# An antibody Fv against Vibrio 2,4-dihydroxyhept-2-ene-1,7-dioic acid aldolase

Target: MEKYTVIHSEHVSKYLVVLCRHFARKVEANWDDENGEVHFPMGKAYMRADGTTNTLTIRCTAEDEHKVNGVISIIDSHVNMFSRREALELSWQTT

Starting Fv (heavy chain HC and light chain LC, each numbered sequentially): VH: QVQLVQSGAEVKKPGASVKVSCKASGYSFIVSVAHWVRQAPGQGLEWMGYIIPMIGKTEYNQKFKDRVTMTRDTSTSTVYMELSSLRSEDTAVYYCARKDLIFTDKDYWGQGTLVTVSS VL: DVVMTQSPLSLPVTLGQPASISCRSSQSVLRSNGNNLVHWFQQRPGQSPRRLIYKASHRDSGVPDRFSGSGSGTDFTLKISRVEAEDVGVYYCSQWFQLPITFGGGTKVEIK

Predicted structure:
Amino acid sequence: MEKYTVIHSEHVSKYLVVLCRHFARKVEANWDDENGEVHFPMGKAYMRADGTTNTLTIRCTAEDEHKVNGVISIIDSHVNMFSRREALELSWQTT
Amino acid sequence: QVQLVQSGAEVKKPGASVKVSCKASGYSFIVSVAHWVRQAPGQGLEWMGYIIPMIGKTEYNQKFKDRVTMTRDTSTSTVYMELSSLRSEDTAVYYCARKDLIFTDKDYWGQGTLVTVSS
Amino acid sequence: DVVMTQSPLSLPVTLGQPASISCRSSQSVLRSNGNNLVHWFQQRPGQSPRRLIYKASHRDSGVPDRFSGSGSGTDFTLKISRVEAEDVGVYYCSQWFQLPITFGGGTKVEIK
């Protein structure tokens, strides 16, 4: 089960790094300024930043929809880390 | 099999508008960026702009910003490029090109749409 | 805007011989992470463009290994180790480092 979101911002590389660094305090996470991978107990999040289109793409994966929504809830609750810089409202889609 | 299929050729008078469609099949186009690139007869390639279908965000080449509009219809996996106030120098083949936001090792181009602007 | 300058503009090549195409950008297209945001496209007669090489040196899926890319910063090269009849067409370099995306003027490869 997978769900996706795309964030458009000139700060996408910073957002990727900040999110991954934050999550690395509690869970396994590996990242650079273009790619990130975070391993939550219920599923995984994969992040990709593209500096040409100013996009941060987040792909959340898990065994079932309830678990993937759990990963999503964690991601959604952490976008407020950027709220003083810009308002971010995520829309999650399946393929 | 991934395909991008564009609408058919068009003949327009100066001052008119044209709207070219580009439909994706064989995959969800939602996690991608759709670029529009044109090529005047015998000339090179010129980037016009992009749209991010999932969020509707566009960026236009400044050369076209007041004449171009890019839109999408997620229910039909289709993106559109509309160019207004057409001039003879807008005669070109218009291509859509898709870049995957997840998997970057493959690039896809539509077959092109010839737009001819003549009086 | 980043100007991409290709040479030569026309490249007649004997079948089975190597071909080399040069591309120079008016400014560095090297990102701080070491990626050179230059891509190479092929346009066969009557066809749409097709990406061959991305990030200066990586072949796209399904591209024959006779195509290779190299270079960094402002100077980039596309090589065809042994030109085949199907390689006839126009080749473009393009920078995707910043908007607007810009293309080189093209190099027409033809069999002499």

None of these binders has been made or tested, so all structures and binding effects are predictions.

## The light chain and CDR-H2

Q: In CDR-L1, LC R31 lies against target G51 and hydrogen-bonds to T52, while LC N35 hydrogen-bonds to target E34. LC W96 in CDR-L3 rests on target T52. Are LC R31Y, N35R and W96N likely to reinforce the interaction?

A: No, they likely undermine it. LC R35 gains salt bridges to target D32 and E34, but LC Y31 loses the bond to T52, which may contribute. The starting design remains the parent sequence, the best so far.

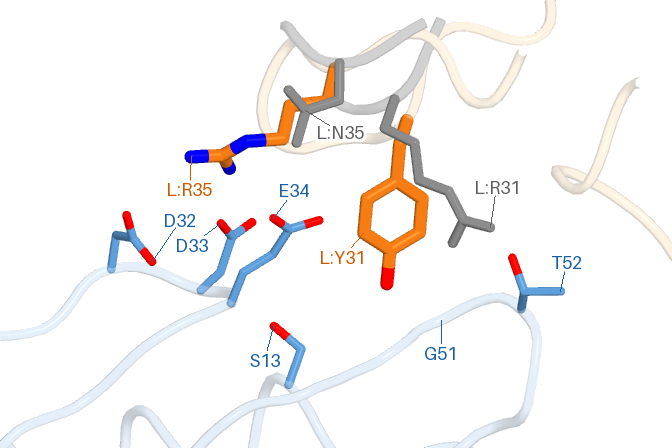
LC R31Y and N35R near target D32, E34, G51 and T52, with old side chains gray, new ones orange and target residues blue. These views use one predicted model apiece and draw its polar contacts as dashes; a bond that most other predictions lack is treated as absent in the text.

Q: HC K57 in CDR-H2 lies against target H8. Assume HC K57H, LC N35K and LC W96N are introduced. Is binding predicted to drop?

A: Yes, sharply. HC H57 adds a hydrogen bond to target H8, while LC K35 only grazes E34. LC N96 keeps its contacts with target T52, yet both mutants carrying it fare worse, so tryptophan's bulk may matter.

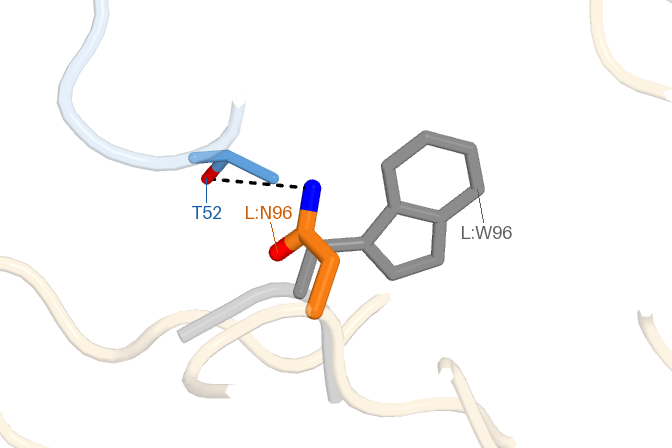
LC W96N beside target T52.

Q: HC I55 only brushes target V6 and H8. Does HC I55R improve binding, or is it a liability?

A: It is a predicted liability. The arginine hydrogen-bonds to the backbone of target E89, but neighboring HC M54 loses target Y4. The new bond may not repay the disturbed packing.

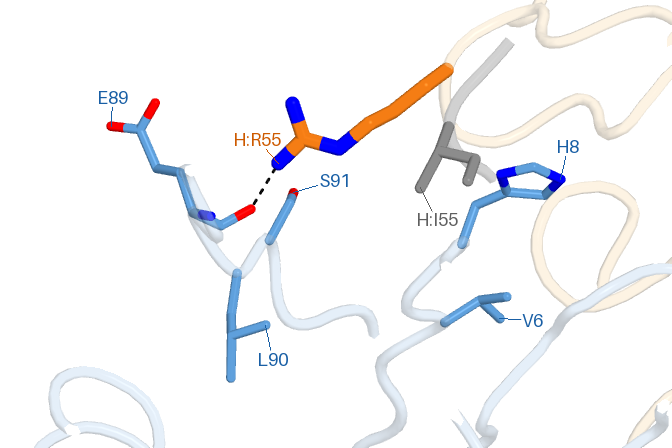
HC I55R among target V6, H8, E89 and S91.

Q: HC K57 touches target H8, LC N35 bonds to E34, and LC L37 skims T52. What is the binding outcome of HC K57R, LC N35K and LC L37E?

A: Predicted binding is essentially unchanged, and the parent sequence stays. HC R57 adds a hydrogen bond to target H8, while LC K35 loses the bond to E34 and LC E37 brings a negative charge near it. These effects may cancel.

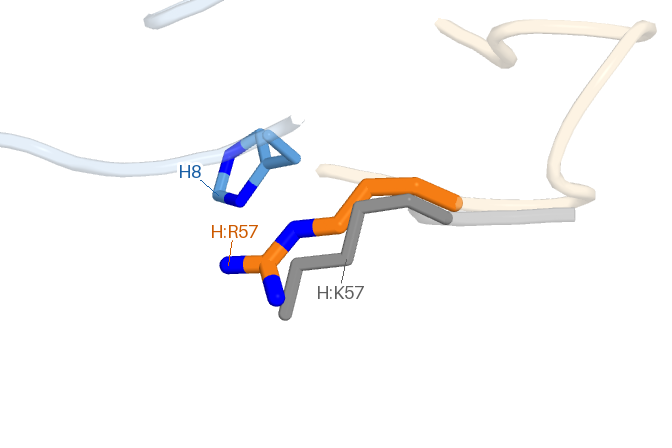
HC K57R beside target H8.

Q: HC M54 covers target Y4, T5 and V6, HC F103 in CDR-H3 has no lasting target contact, and LC N35 bonds to E34. Would HC M54F, HC F103Y and LC N35K be a step backward?

A: No, a predicted step forward, and all three enter the parent sequence. HC F54 keeps the old contacts and adds target S91 and Q93, while HC Y103 and LC K35 hardly engage the target. The broad ring is a plausible cause, though this mutant does not isolate it.

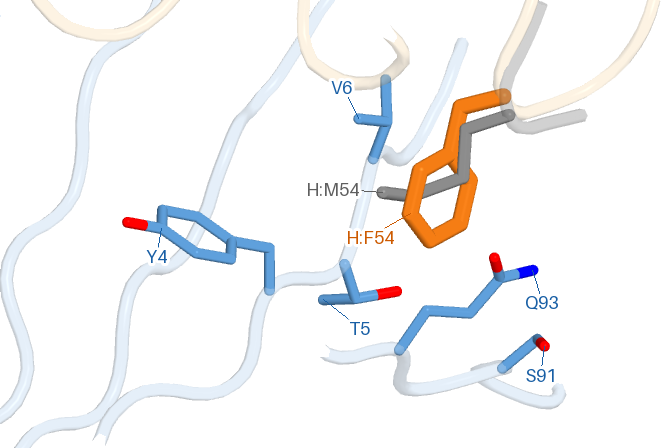
HC M54F with target Y4, T5, V6, S91 and Q93.

## The heavy-chain loops and the target's strands

Q: HC V33 in CDR-H1 rests on target T53, HC F54 spans Y4 to Q93, and HC K99 in CDR-H3 forms a salt bridge with target D50. After HC V33A, F54M and K99E, how does the mutant compare with the parent sequence?

A: It is predicted to bind far worse. Alanine scarcely reaches target T53, methionine loses S91, and glutamate faces the like charge of D50. Repulsion and thinner packing could both contribute.

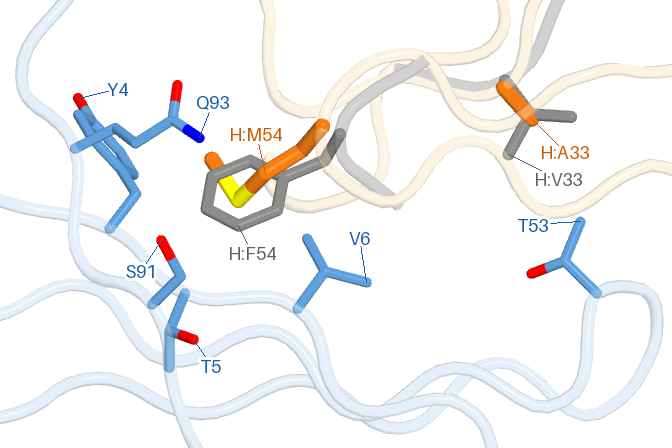
HC F54M and V33A near target Y4, V6, T53, S91 and Q93.

Q: HC V31 in CDR-H1 and HC I102 in CDR-H3 both touch target Y4, and HC I55 now meets H8. Are HC V31A, I55Q and I102V likely to reinforce the interaction?

A: No, it is likely weakened. HC A31 keeps target Y4, HC Q55 bonds to the backbone of V6, and HC V102 shifts to R59. Trimming two hydrophobic side chains and making a third polar may bury less nonpolar surface.

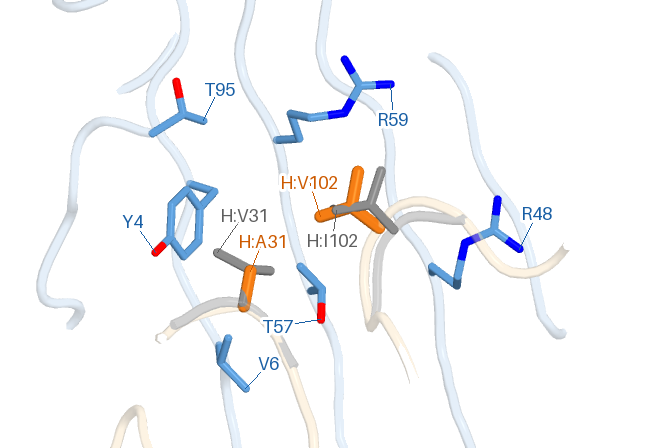
HC I102V and V31A near target Y4, V6, T57 and R59.

Q: HC I30 touches target Q93, HC I102 touches Y4, and LC L37 skims T52. With HC I30K, HC I102L and LC L37F, is binding predicted to drop?

A: No, it should stay about level, so the parent sequence is kept. HC K30 meets target Y4 and T95, HC L102 adds R59, and LC F37 makes only glancing contact. Losses elsewhere, at target T5 for example, may offset the gains.

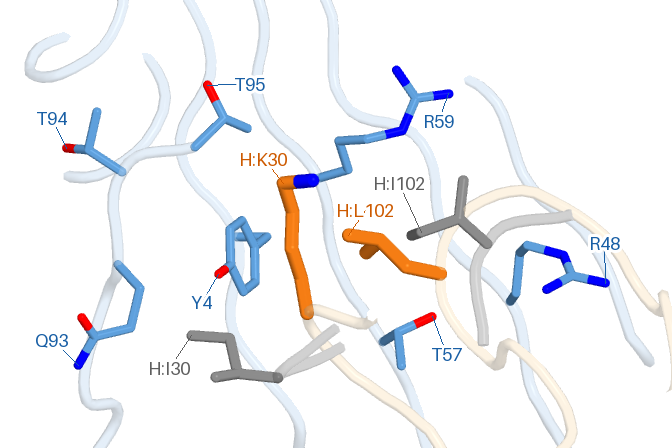
HC I102L and I30K near target Y4, R59, Q93 and T95.

Q: HC S28 rests on target T95, HC I52 on T55, and HC F54 on the patch around V6. Do HC S28V, I52N and F54I help or hinder?

A: They are predicted to hinder binding. HC V28 loses target T95, HC N52 only grazes T55, and HC I54 retains just V6. A branched side chain probably cannot cover the ring's footprint.

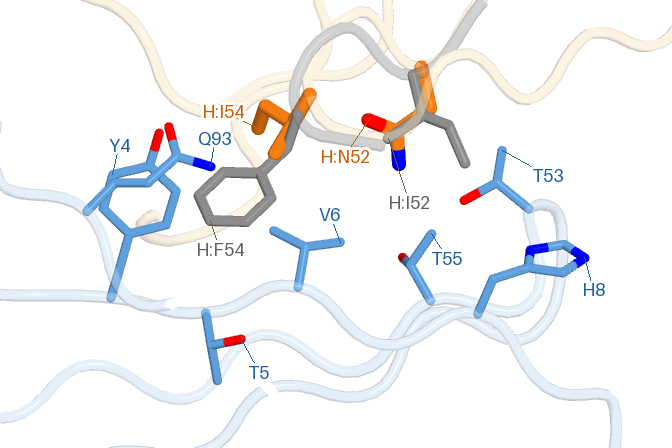
HC F54I and I52N near target Y4, V6, T55 and Q93.

Q: HC V31 and I102 lie against target Y4, and HC L101 against V6 and T57. How would you characterize binding after HC V31Q, L101W and I102D?

A: It is predicted to be impaired. HC Q31 makes a backbone hydrogen bond to target Y4, HC W101 moves to R48, and HC D102 has no stable contact. CDR-H3 appears to give up its hydrophobic hold on the strands.

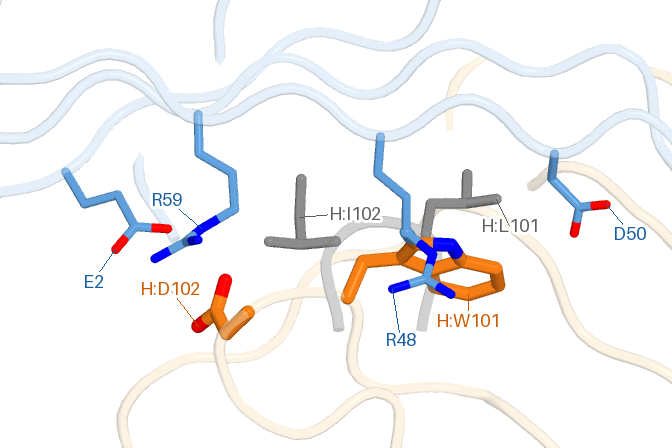
HC L101W and I102D near target R48, D50 and R59, with the old binder laid onto the new pose.

Q: HC I102 touches target Y4. Would HC I102F alone be a step backward?

A: No, predicted binding improves, and the mutation joins the parent sequence. HC F102 lies against target Y46, M47, R48, T57 and R59, and its backbone hydrogen-bonds to R48. A flat ring probably suits this surface of tyrosine and long arginine side chains better than isoleucine does.

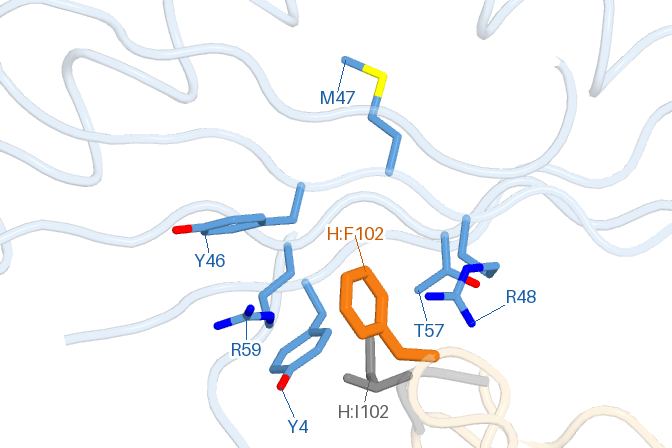
HC I102F with target Y4, Y46, M47, R48, T57 and R59.

## CDR-L3, CDR-H2 and CDR-L1

Q: LC Q98 in CDR-L3 has no persistent target contact. After LC Q98K, how does the mutant compare with the parent sequence?

A: It is predicted to bind comparably and is not carried forward. Lysine also stays clear of the target, which likely explains the indifference.

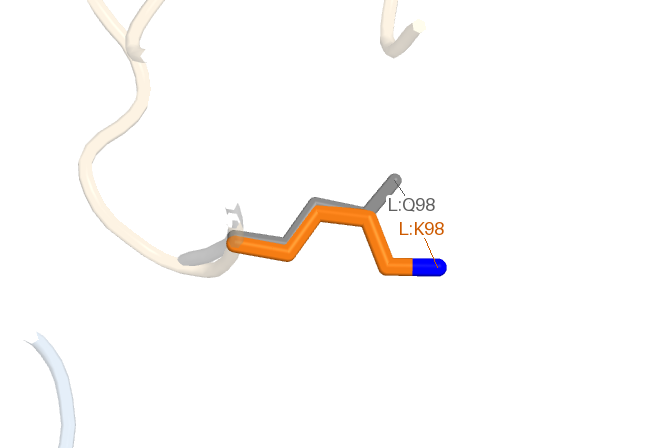
LC Q98K, with no target residue close enough to draw.

Q: HC F54 covers target Y4, T5, V6, S91 and Q93. Is HC F54T likely to reinforce the interaction?

A: No, it likely undermines it. Threonine only brushes target V6 and Q93. This lone mutation supports the idea that the patch needs a large nonpolar side chain.

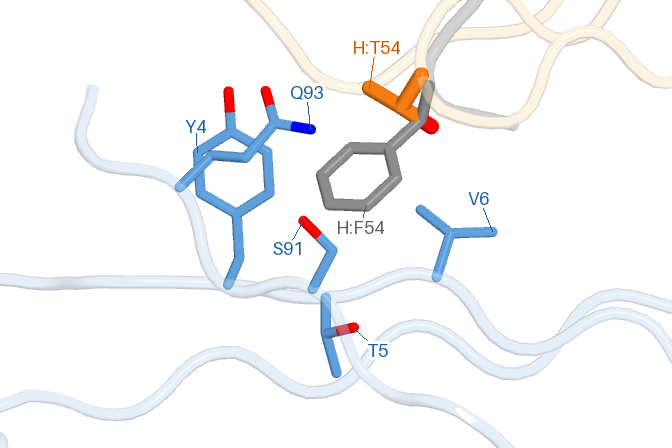
HC F54T with target Y4, T5, V6, S91 and Q93.

Q: HC I52 now just skims target H8, T53 and T55, HC F54 covers its patch, and LC K35 grazes E34. Assume HC I52T, HC F54M and LC K35R are introduced. Is binding predicted to drop?

A: Yes, steeply. HC T52 makes little contact, and HC M54 again loses target S91. LC R35 forms salt bridges with target D32, D33 and E34, which apparently cannot compensate for the heavy-chain changes.

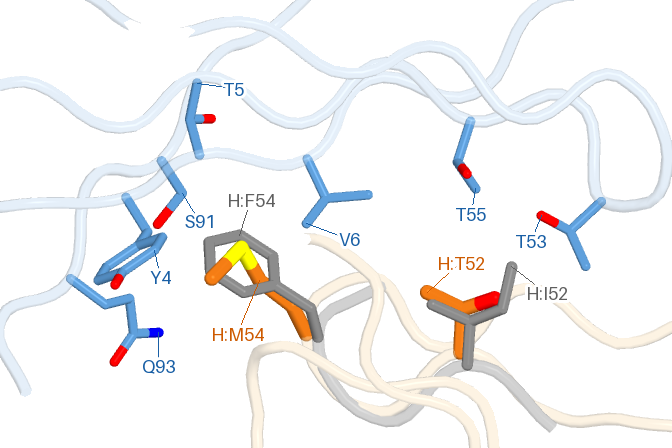
HC F54M and I52T near target V6, T53, T55, S91 and Q93.

Q: HC K57 lies against target H8. Does HC K57L improve binding, or is it a liability?

A: It is a predicted liability. Leucine still touches target H8, so local contacts do not explain the result, although LC R31 loses its bond to target T52.

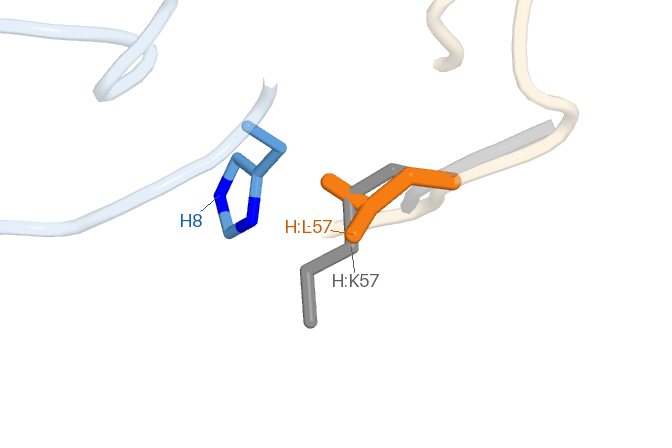
HC K57L beside target H8.

## The whole interface

The best design carries HC M54F, I102F and F103Y with LC N35K. It has a confidently modelled interface and is predicted to bind far better than the start.

Final Fv: VH: QVQLVQSGAEVKKPGASVKVSCKASGYSFIVSVAHWVRQAPGQGLEWMGYIIPFIGKTEYNQKFKDRVTMTRDTSTSTVYMELSSLRSEDTAVYYCARKDLFYTDKDYWGQGTLVTVSS VL: DVVMTQSPLSLPVTLGQPASISCRSSQSVLRSNGKNLVHWFQQRPGQSPRRLIYKASHRDSGVPDRFSGSGSGTDFTLKISRVEAEDVGVYYCSQWFQLPITFGGGTKVEIK

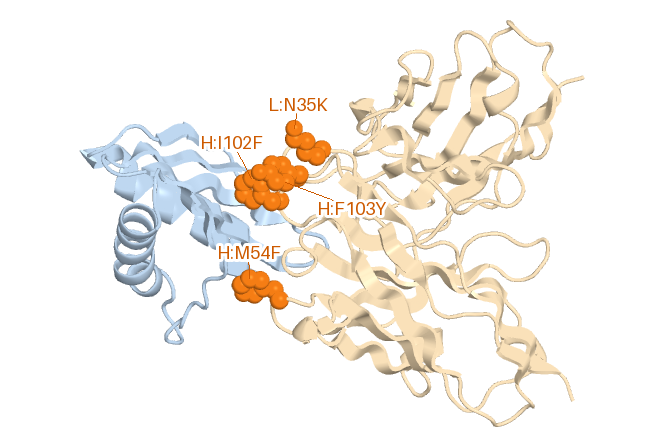
The final complex, with the target pale blue, the binder pale orange and side chains that differ from the start as orange spheres.

The predictions favor two aromatic anchors on the target's strands: HC F54 over target Y4, T5, V6, S91 and Q93, and HC F102 over target Y46 to R48, T57 and R59. Around them, they favor keeping hydrophobic side chains at HC 31, 33, 52, 55 and 101, lysine or perhaps arginine at HC 57, and HC K99 opposite target D50. LC R31 and W96 hold target T52, while LC N33 and K55 provide polar and positive partners for target E34.

The predictions disfavor smaller or polar replacements for the anchors, arginine at HC 55, leucine at HC 57 and, less certainly, an acid at HC 99 or asparagine at LC 96. No mutant that gains salt bridges through LC R35 comes out ahead, whereas both improved mutants spread a ring across the strands.